Substitutions in a minibinder directed at a Flavobacteriales antibiotic biosynthesis monooxygenase

The target was an antibiotic biosynthesis monooxygenase from Flavobacteriales, or possibly one domain of it: MLDALIVRVVRLTFSPDKVAAFDALYGRFESRIQAQPGCRMVRAMKVSDHPCQRATLSFWETQEDLDTYRKSALFAEVWPAAKALFAAPPEAQSYELNGDVPGAIFGA

The starting design was a minibinder of 89 residues: SIRDELRGKSFGAQMLIIIRRLGDAADAAGVSSRQSQRFYDEFEIIFSEPDPDTVSDEELIEAAAEVVDRLEAAGFDPELIRRLRRILR

Structure prediction before any mutation:
Amino acid sequence: MLDALIVRVVRLTFSPDKVAAFDALYGRFESRIQAQPGCRMVRAMKVSDHPCQRATLSFWETQEDLDTYRKSALFAEVWPAAKALFAAPPEAQSYELNGDVPGAIFGA
Amino acid sequence: SIRDELRGKSFGAQMLIIIRRLGDAADAAGVSSRQSQRFYDEFEIIFSEPDPDTVSDEELIEAAAEVVDRLEAAGFDPELIRRLRRILR
């Protein structure tokens, strides 16, 4: 495979009373998202100076793998459930990773 | 029609119907990786609207049509654009 790895960051904003609900939702879905074809890793992150924000970081082997996830029944279950908790529109960006991927990040 | 498919469905089911119908057409047209990223990002945005309980079927279709207008302005193949509009008709 010579295609660049896709890195996707999604930043999410919640009202204070919904942040814990998002954390629980993410915990229910993390392993299923990780199991999607071509998903190398997915993690939720806190935003250090924004306590009502979270970000998700995911790595995908190809754009086609990410597109397939976004057409999946799993995404159709996850995204509306997360959306019900948003206080602001999500901010998302995909990047094509330049160079080799550090193997230690993904583990064995 | 897509209106018949959407009638009575949950928001998640409607989202799946729309993105699969339009996404399958874009995939079959062989859009570039950059265009595919743009395509799916646009639909992710309109499905992130904060009030899924009040959005009507027609509002969803109109939002999807507005995405198609933006894809046209971005230089997507005119034949694909015509097909996407036909799906939403």

The site comprised a largely helical stretch of the target from Gln63 to Ala84, with loop residues such as Pro89 and Pro90 and strand residues including Arg8, Ser94 and Glu96. Initially, binder helix 2 laid Phe11, Met15 and Leu16 across target Phe75, Ala76, Trp79, Pro80 and Lys83, while its Asp24 and Asp27 formed salt bridges with target Lys71. From binder helix 3, Asp41 and Glu44 paired with target Arg8 and Arg70.

All structures and outcomes here reflect a computed view of the interface, not laboratory measurement. Each step was made from, and compared with, the best design so far.

1. Predicted binding of the target deteriorated after G23F. Binder Gly23, in helix 2, had only grazed target Lys71, and the variant could not be placed reliably on the target. A phenyl ring may have needed more room than this close approach allowed. Glycine was retained.

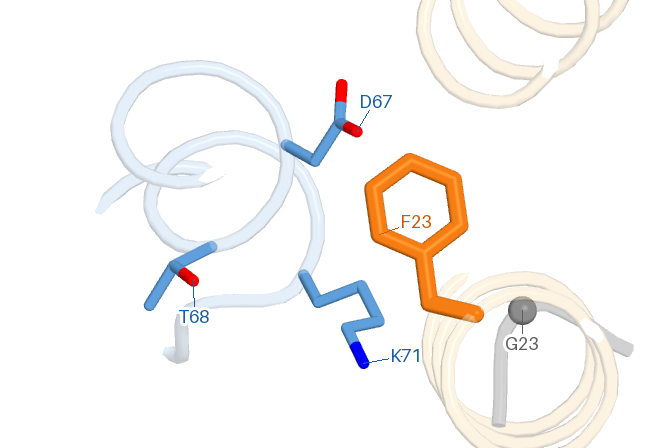
G23F overlaid on the earlier design's pose, with the old residue in gray, the new side chain in orange and target Asp67, Thr68 and Lys71 in blue. These views use one predicted model apiece and draw its polar contacts as dashes; the description keeps to bonds found in a majority of the models.

2. The computed verdict on R20E+E44M was a probable loss in affinity. Binder Arg20 had hydrogen-bonded to the backbone of target Lys71, while binder Glu44 had paired with target Arg8 and Arg70 and rested against Phe75 and Trp79. No dependable pose emerged. Glutamate cannot donate that hydrogen bond and methionine cannot form salt bridges, so either substitution could have been responsible. Neither was kept.

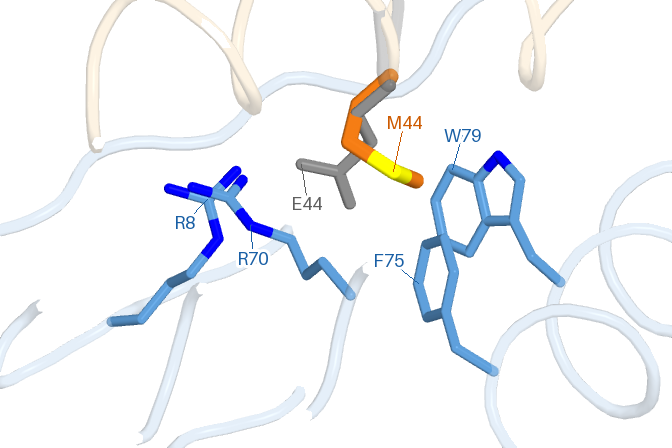
E44M overlaid on the earlier pose, beside target Arg8, Arg70, Phe75 and Trp79.

3. As a result of I19L+S33M, predicted affinity toward the target fell. Binder Ile19, in helix 2, had lain against target Lys71, and binder Ser33, in helix 3, had just reached target Gln63. The variant's placement was uncertain, and these modest contacts did not explain the loss. The starting design stood.

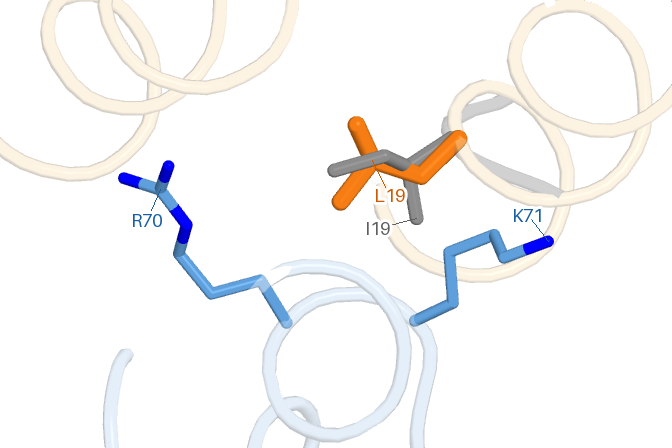
I19L overlaid on the earlier pose, near target Arg70 and Lys71.

4. The Q37D+P50L variant was expected to bind more tightly than the best design so far. Binder Gln37 had rested against target Gln63 and Ser94; Asp37 hydrogen-bonded to both and formed a salt bridge with target Arg8, despite lying near the like charge of target Asp67. In the binder loop, Leu50 made a backbone hydrogen bond to target Lys83, which Pro50 had only brushed. Elsewhere, binder Glu44, Ser48 and Glu49 lost their respective interactions with target Arg8, Pro90 and Lys83. The new polar contacts plausibly outweighed these losses, although neither substitution was tested alone. Both were carried forward.

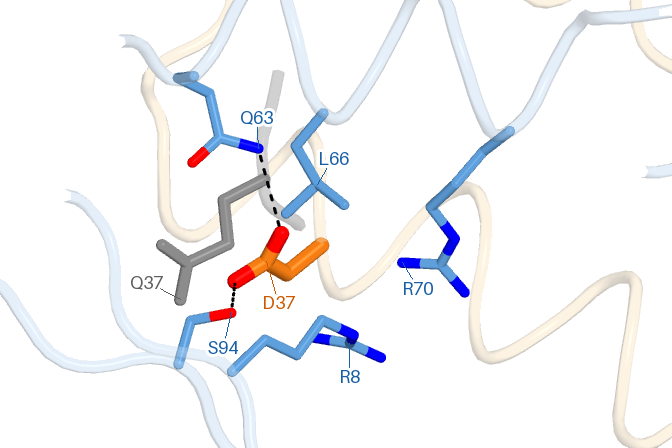
Q37D among target Arg8, Gln63, Leu66, Arg70 and Ser94.

5. Set against the best design so far, L16M+R20K was predicted to bind about the same. Binder Leu16 had contacted target Ala76, whereas Met16 lay against target Ser72 and Ala73. Binder Lys20 scarcely reached target Lys71, giving up the hydrogen bond that arginine had made to its backbone. Either that bond mattered little or the new packing compensated. The pair was not adopted.

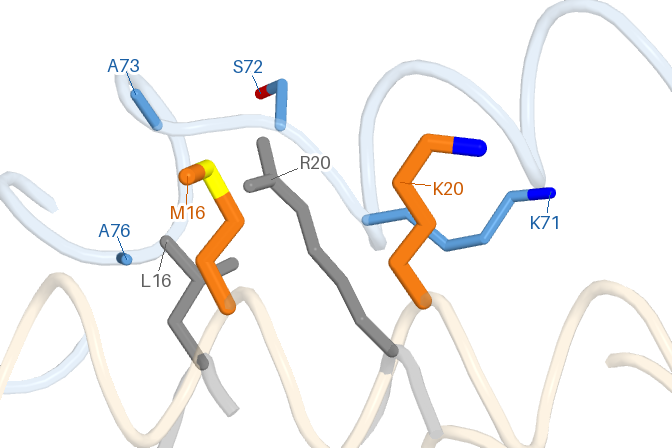
L16M+R20K beside target Lys71, Ser72, Ala73 and Ala76.

6. S33K+Y40F improved predicted binding. Binder Lys33 lay against target Gln63, as serine had, and binder Phe40 preserved the tyrosine's packing with target Asp67, Arg70 and Lys71. The unchanged partners left the gain unexplained. Removing a hydroxyl may have eased burial of the ring, or the lysine may have complemented nearby acidic groups. Both substitutions were kept.

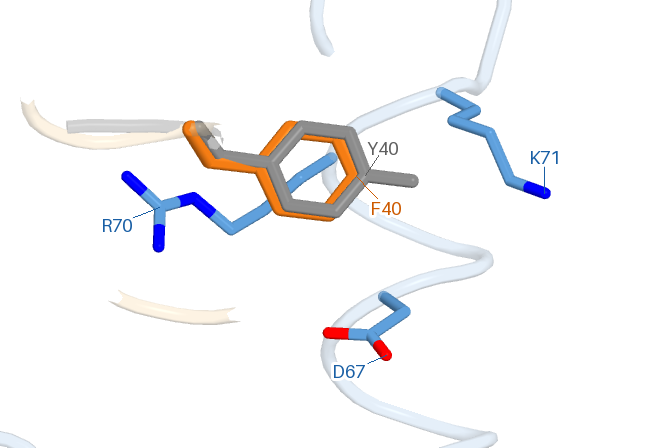
Y40F with target Asp67, Arg70 and Lys71.

7. Modelled binding remained comparable after M15F+I45L. Binder Met15 had spanned target Phe75, Ala76, Trp79 and Pro80, whereas Phe15 engaged only Ala76. Binder position 45, in helix 3, made no persistent target contact with either side chain. The flexible methionine seemed to follow this surface more closely, yet the reduced packing carried no evident net penalty. Neither substitution was retained.

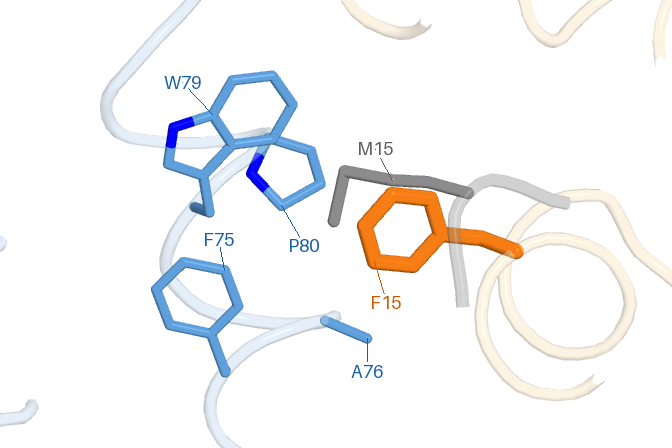
M15F beside target Phe75, Ala76, Trp79 and Pro80.

8. For L16Y+K33R, the prediction pointed to a large loss in affinity. Binder Leu16 had been nestled against target Lys71, Ser72, Ala73 and Ala76, and binder Lys33 against target Gln63. The variant had no reliable bound arrangement. A bulky, hydroxyl-bearing ring may have fitted poorly in the leucine's place, but an effect of the arginine could not be excluded. Both were discarded.

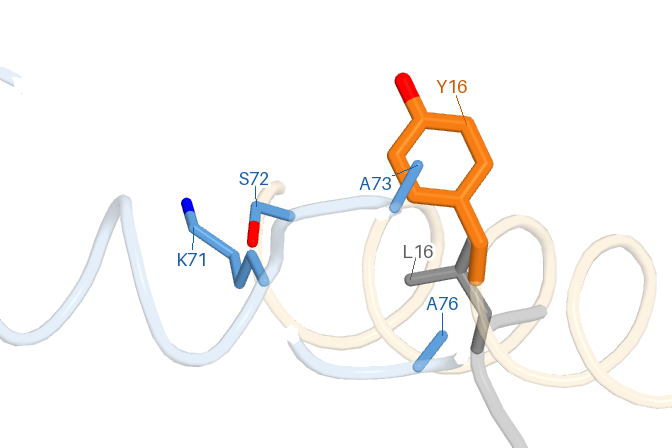
L16Y with target Lys71, Ser72, Ala73 and Ala76.

9. As a result of D41T+E44D, much predicted affinity was lost. Binder Asp41 had formed salt bridges with target Arg8 and Arg70, while Thr41 offered only a hydrogen bond to Arg8. The shorter binder Asp44 still engaged target Arg70 and Trp79 but no longer Phe75. Binder Asp37 lost its bond to target Gln63, along with its unfavorable proximity to Asp67. New contacts from the binder's Phe40 backbone to target Arg70, and from its Ser48 to target Pro90, evidently did not compensate. Reduced charge and reach beside the arginines were a likely cause, and the pair was dropped.

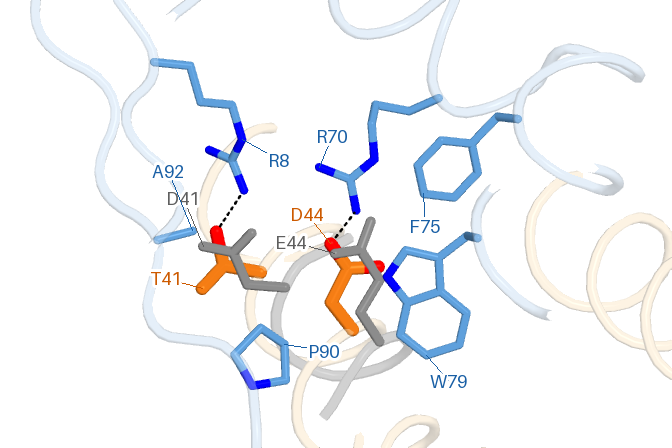
D41T+E44D among target Arg8, Arg70, Phe75 and Trp79.

10. The S48A variant was expected to bind about as tightly as the best design so far. Binder Ala48, in helix 3, kept the backbone hydrogen bond to target Lys83 and added packing against Trp79 and Lys83. A main-chain bond does not require the serine hydroxyl, which may explain the tolerance. Serine stayed in place.

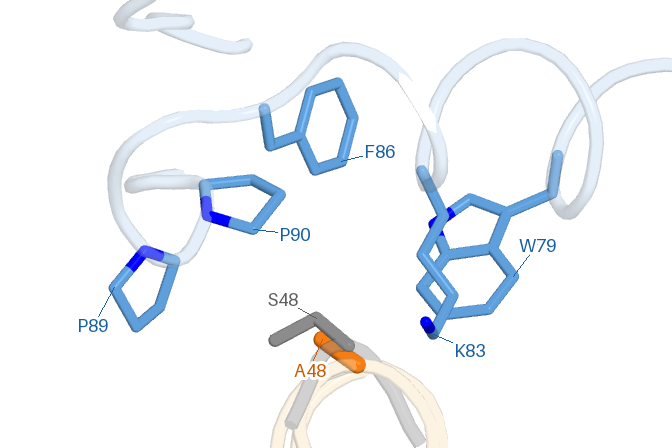
S48A near target Trp79, Lys83, Phe86, Pro89 and Pro90.

11. Compared with the best design so far, F11Y+F47S was predicted to bind far more weakly. Binder Phe11 had leaned on target Pro80 and Lys83, whereas binder Phe47 had only skimmed Lys83. No trustworthy pose was obtained. The added hydroxyl may have disturbed packing in the first case, or losing a ring may have undermined the binder's own fold in the second. Both phenylalanines were retained.

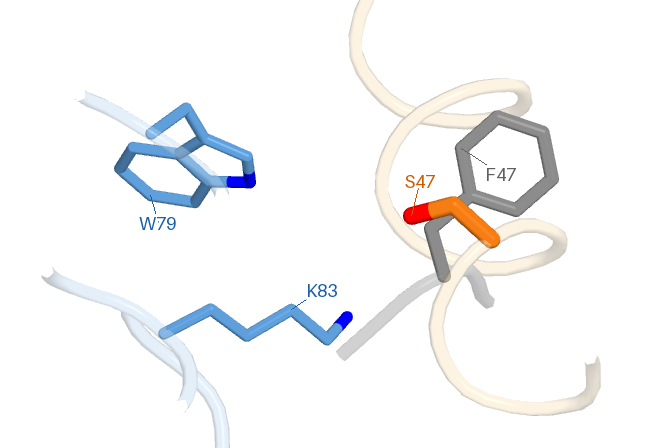
F47S with target Trp79 and Lys83.

12. S36M+D37V greatly weakened predicted binding. Binder Ser36 had hydrogen-bonded to target Asp67, and binder Asp37 had linked target Arg8, Gln63 and Ser94. The variant could not be positioned with confidence. Neither nonpolar replacement could reproduce those bonds, which probably made the pair unsuited to this polar patch. It was rejected.

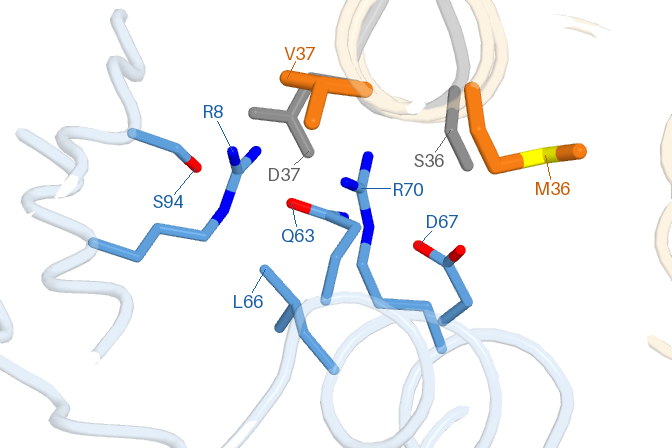
S36M+D37V among target Arg8, Gln63, Asp67 and Ser94.

13. Computed binding deteriorated after L16F+D37N. Binder Phe16 contacted the same target residues as leucine had. Binder Asn37 kept the hydrogen bond to target Gln63 but lost the bond to Ser94 and the salt bridge with Arg8, although it removed the like charge beside Asp67. Binder Arg20 also released the backbone of target Lys71, as had happened without net cost with lysine in step 5. Loss of the carboxylate was therefore a plausible, though not isolated, cause. Neither substitution was kept.

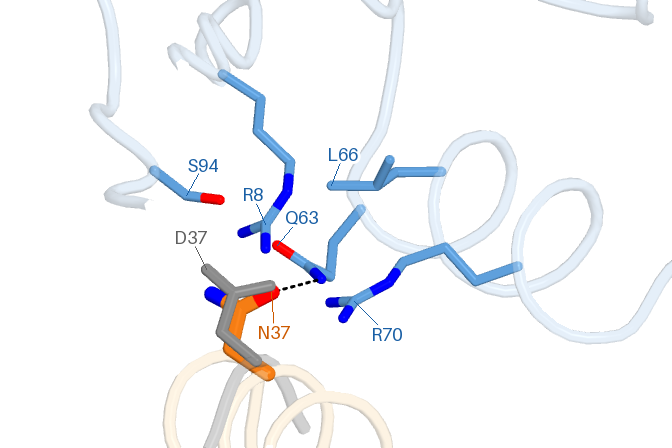
D37N beside target Arg8, Gln63, Arg70 and Ser94.

14. The prediction for P52N indicated a large gain in affinity. Pro52, in a binder loop, had made only glancing contact with target Lys83. Asn52 hydrogen-bonded to that lysine and to the backbone of target Pro80. Unlike proline, asparagine has a side chain that both donates and accepts hydrogen bonds, and it probably fastened the loop to the target helix. This substitution, made alone, was carried forward.

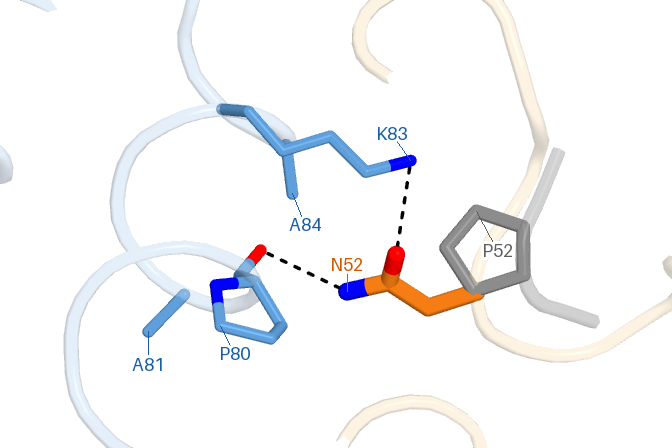
P52N with target Pro80, Ala81, Lys83 and Ala84.

15. With G12N+S48A, predicted affinity was neither clearly gained nor lost. Binder Gly12, in helix 2, had hardly met target Ala76 and Pro80; Asn12 lay against both and hydrogen-bonded to the Ala76 backbone. Binder Ala48 settled against target Lys83, where serine had made only marginal contacts. The cost of desolvating the amide may have offset the added interactions. The pair was not adopted.

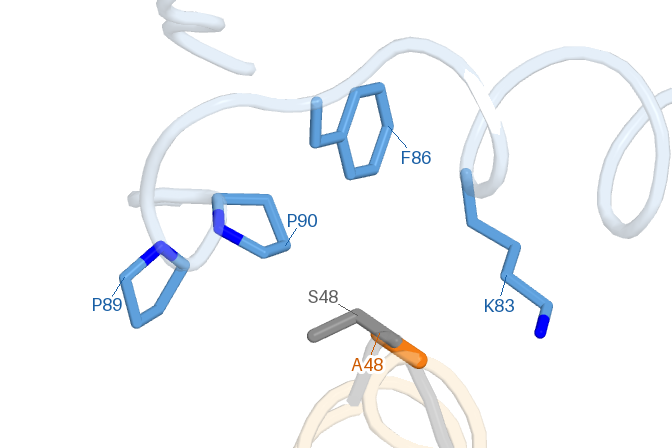
S48A beside target Lys83, Phe86, Pro89 and Pro90.

16. The I19V+R83K variant was expected to bind about as tightly as the best design so far. Binder Val19, like isoleucine, only brushed target Arg70 and Lys71, and binder position 83, in helix 5, had no lasting target contact before or after. These conservative substitutions presumably changed little that the interface relied on, and neither was kept.

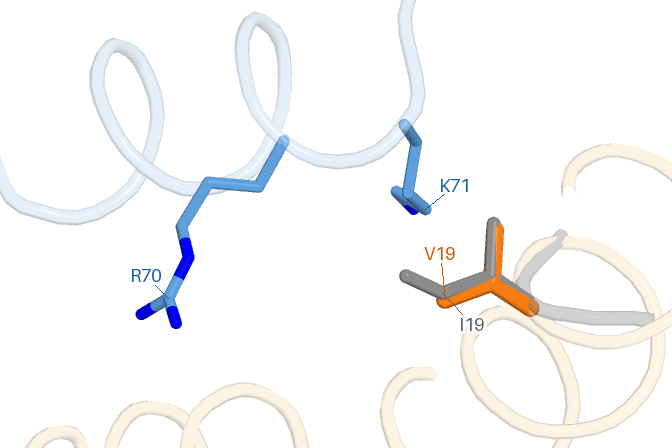
I19V near target Arg70 and Lys71.

The best design overall arose at step 14 and carried S33K+Q37D+Y40F+P50L+P52N. Its interface was modelled with confidence, and it was predicted to bind far better than the starting design.

Its sequence was: SIRDELRGKSFGAQMLIIIRRLGDAADAAGVSKRQSDRFFDEFEIIFSELDNDTVSDEELIEAAAEVVDRLEAAGFDPELIRRLRRILR

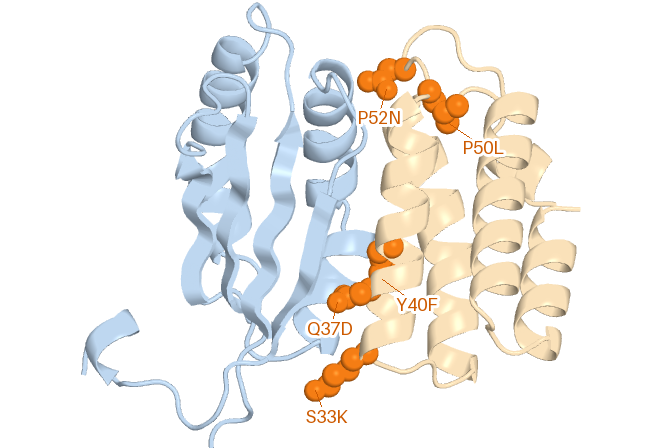
The whole final complex, with the target in pale blue, the binder in pale orange and side chains that differ from the start as orange spheres.

Taken together, the predictions favored an acidic face on binder helix 3. Binder Asp37 linked target Arg8, Gln63 and Ser94, binder Asp41 paired with target Arg8 and Arg70, and binder Glu44 was long enough to reach target Arg70, Phe75 and Trp79. Alongside them, binder Ser36 hydrogen-bonded to target Asp67. Binder Phe40 and Lys33 were favored as a pair, the ring packing against the target helix and the lysine forming a salt bridge with target Glu96 in the final model.

On binder helix 2, the favored design kept nonpolar Phe11, Met15 and Leu16 over the target surface around Ala76 and Pro80, with binder Arg20, Asp24 and Asp27 engaging target Lys71. Target Lys83 took backbone hydrogen bonds from binder Phe47 and Leu50, and the clearest individual gain came from an amide side chain at binder position 52.

The predictions disfavored a bulky ring at binder position 23. On the less certain evidence of paired substitutions, they also disfavored neutralizing or shortening the helix 3 acids, placing an aromatic ring at binder position 16, and replacing binder Phe11 and Phe47 with more polar residues. Extra packing at binder positions 12 and 48 brought no clear benefit; the predictions instead favored side chains matched to the target's charges and hydrogen-bonding groups.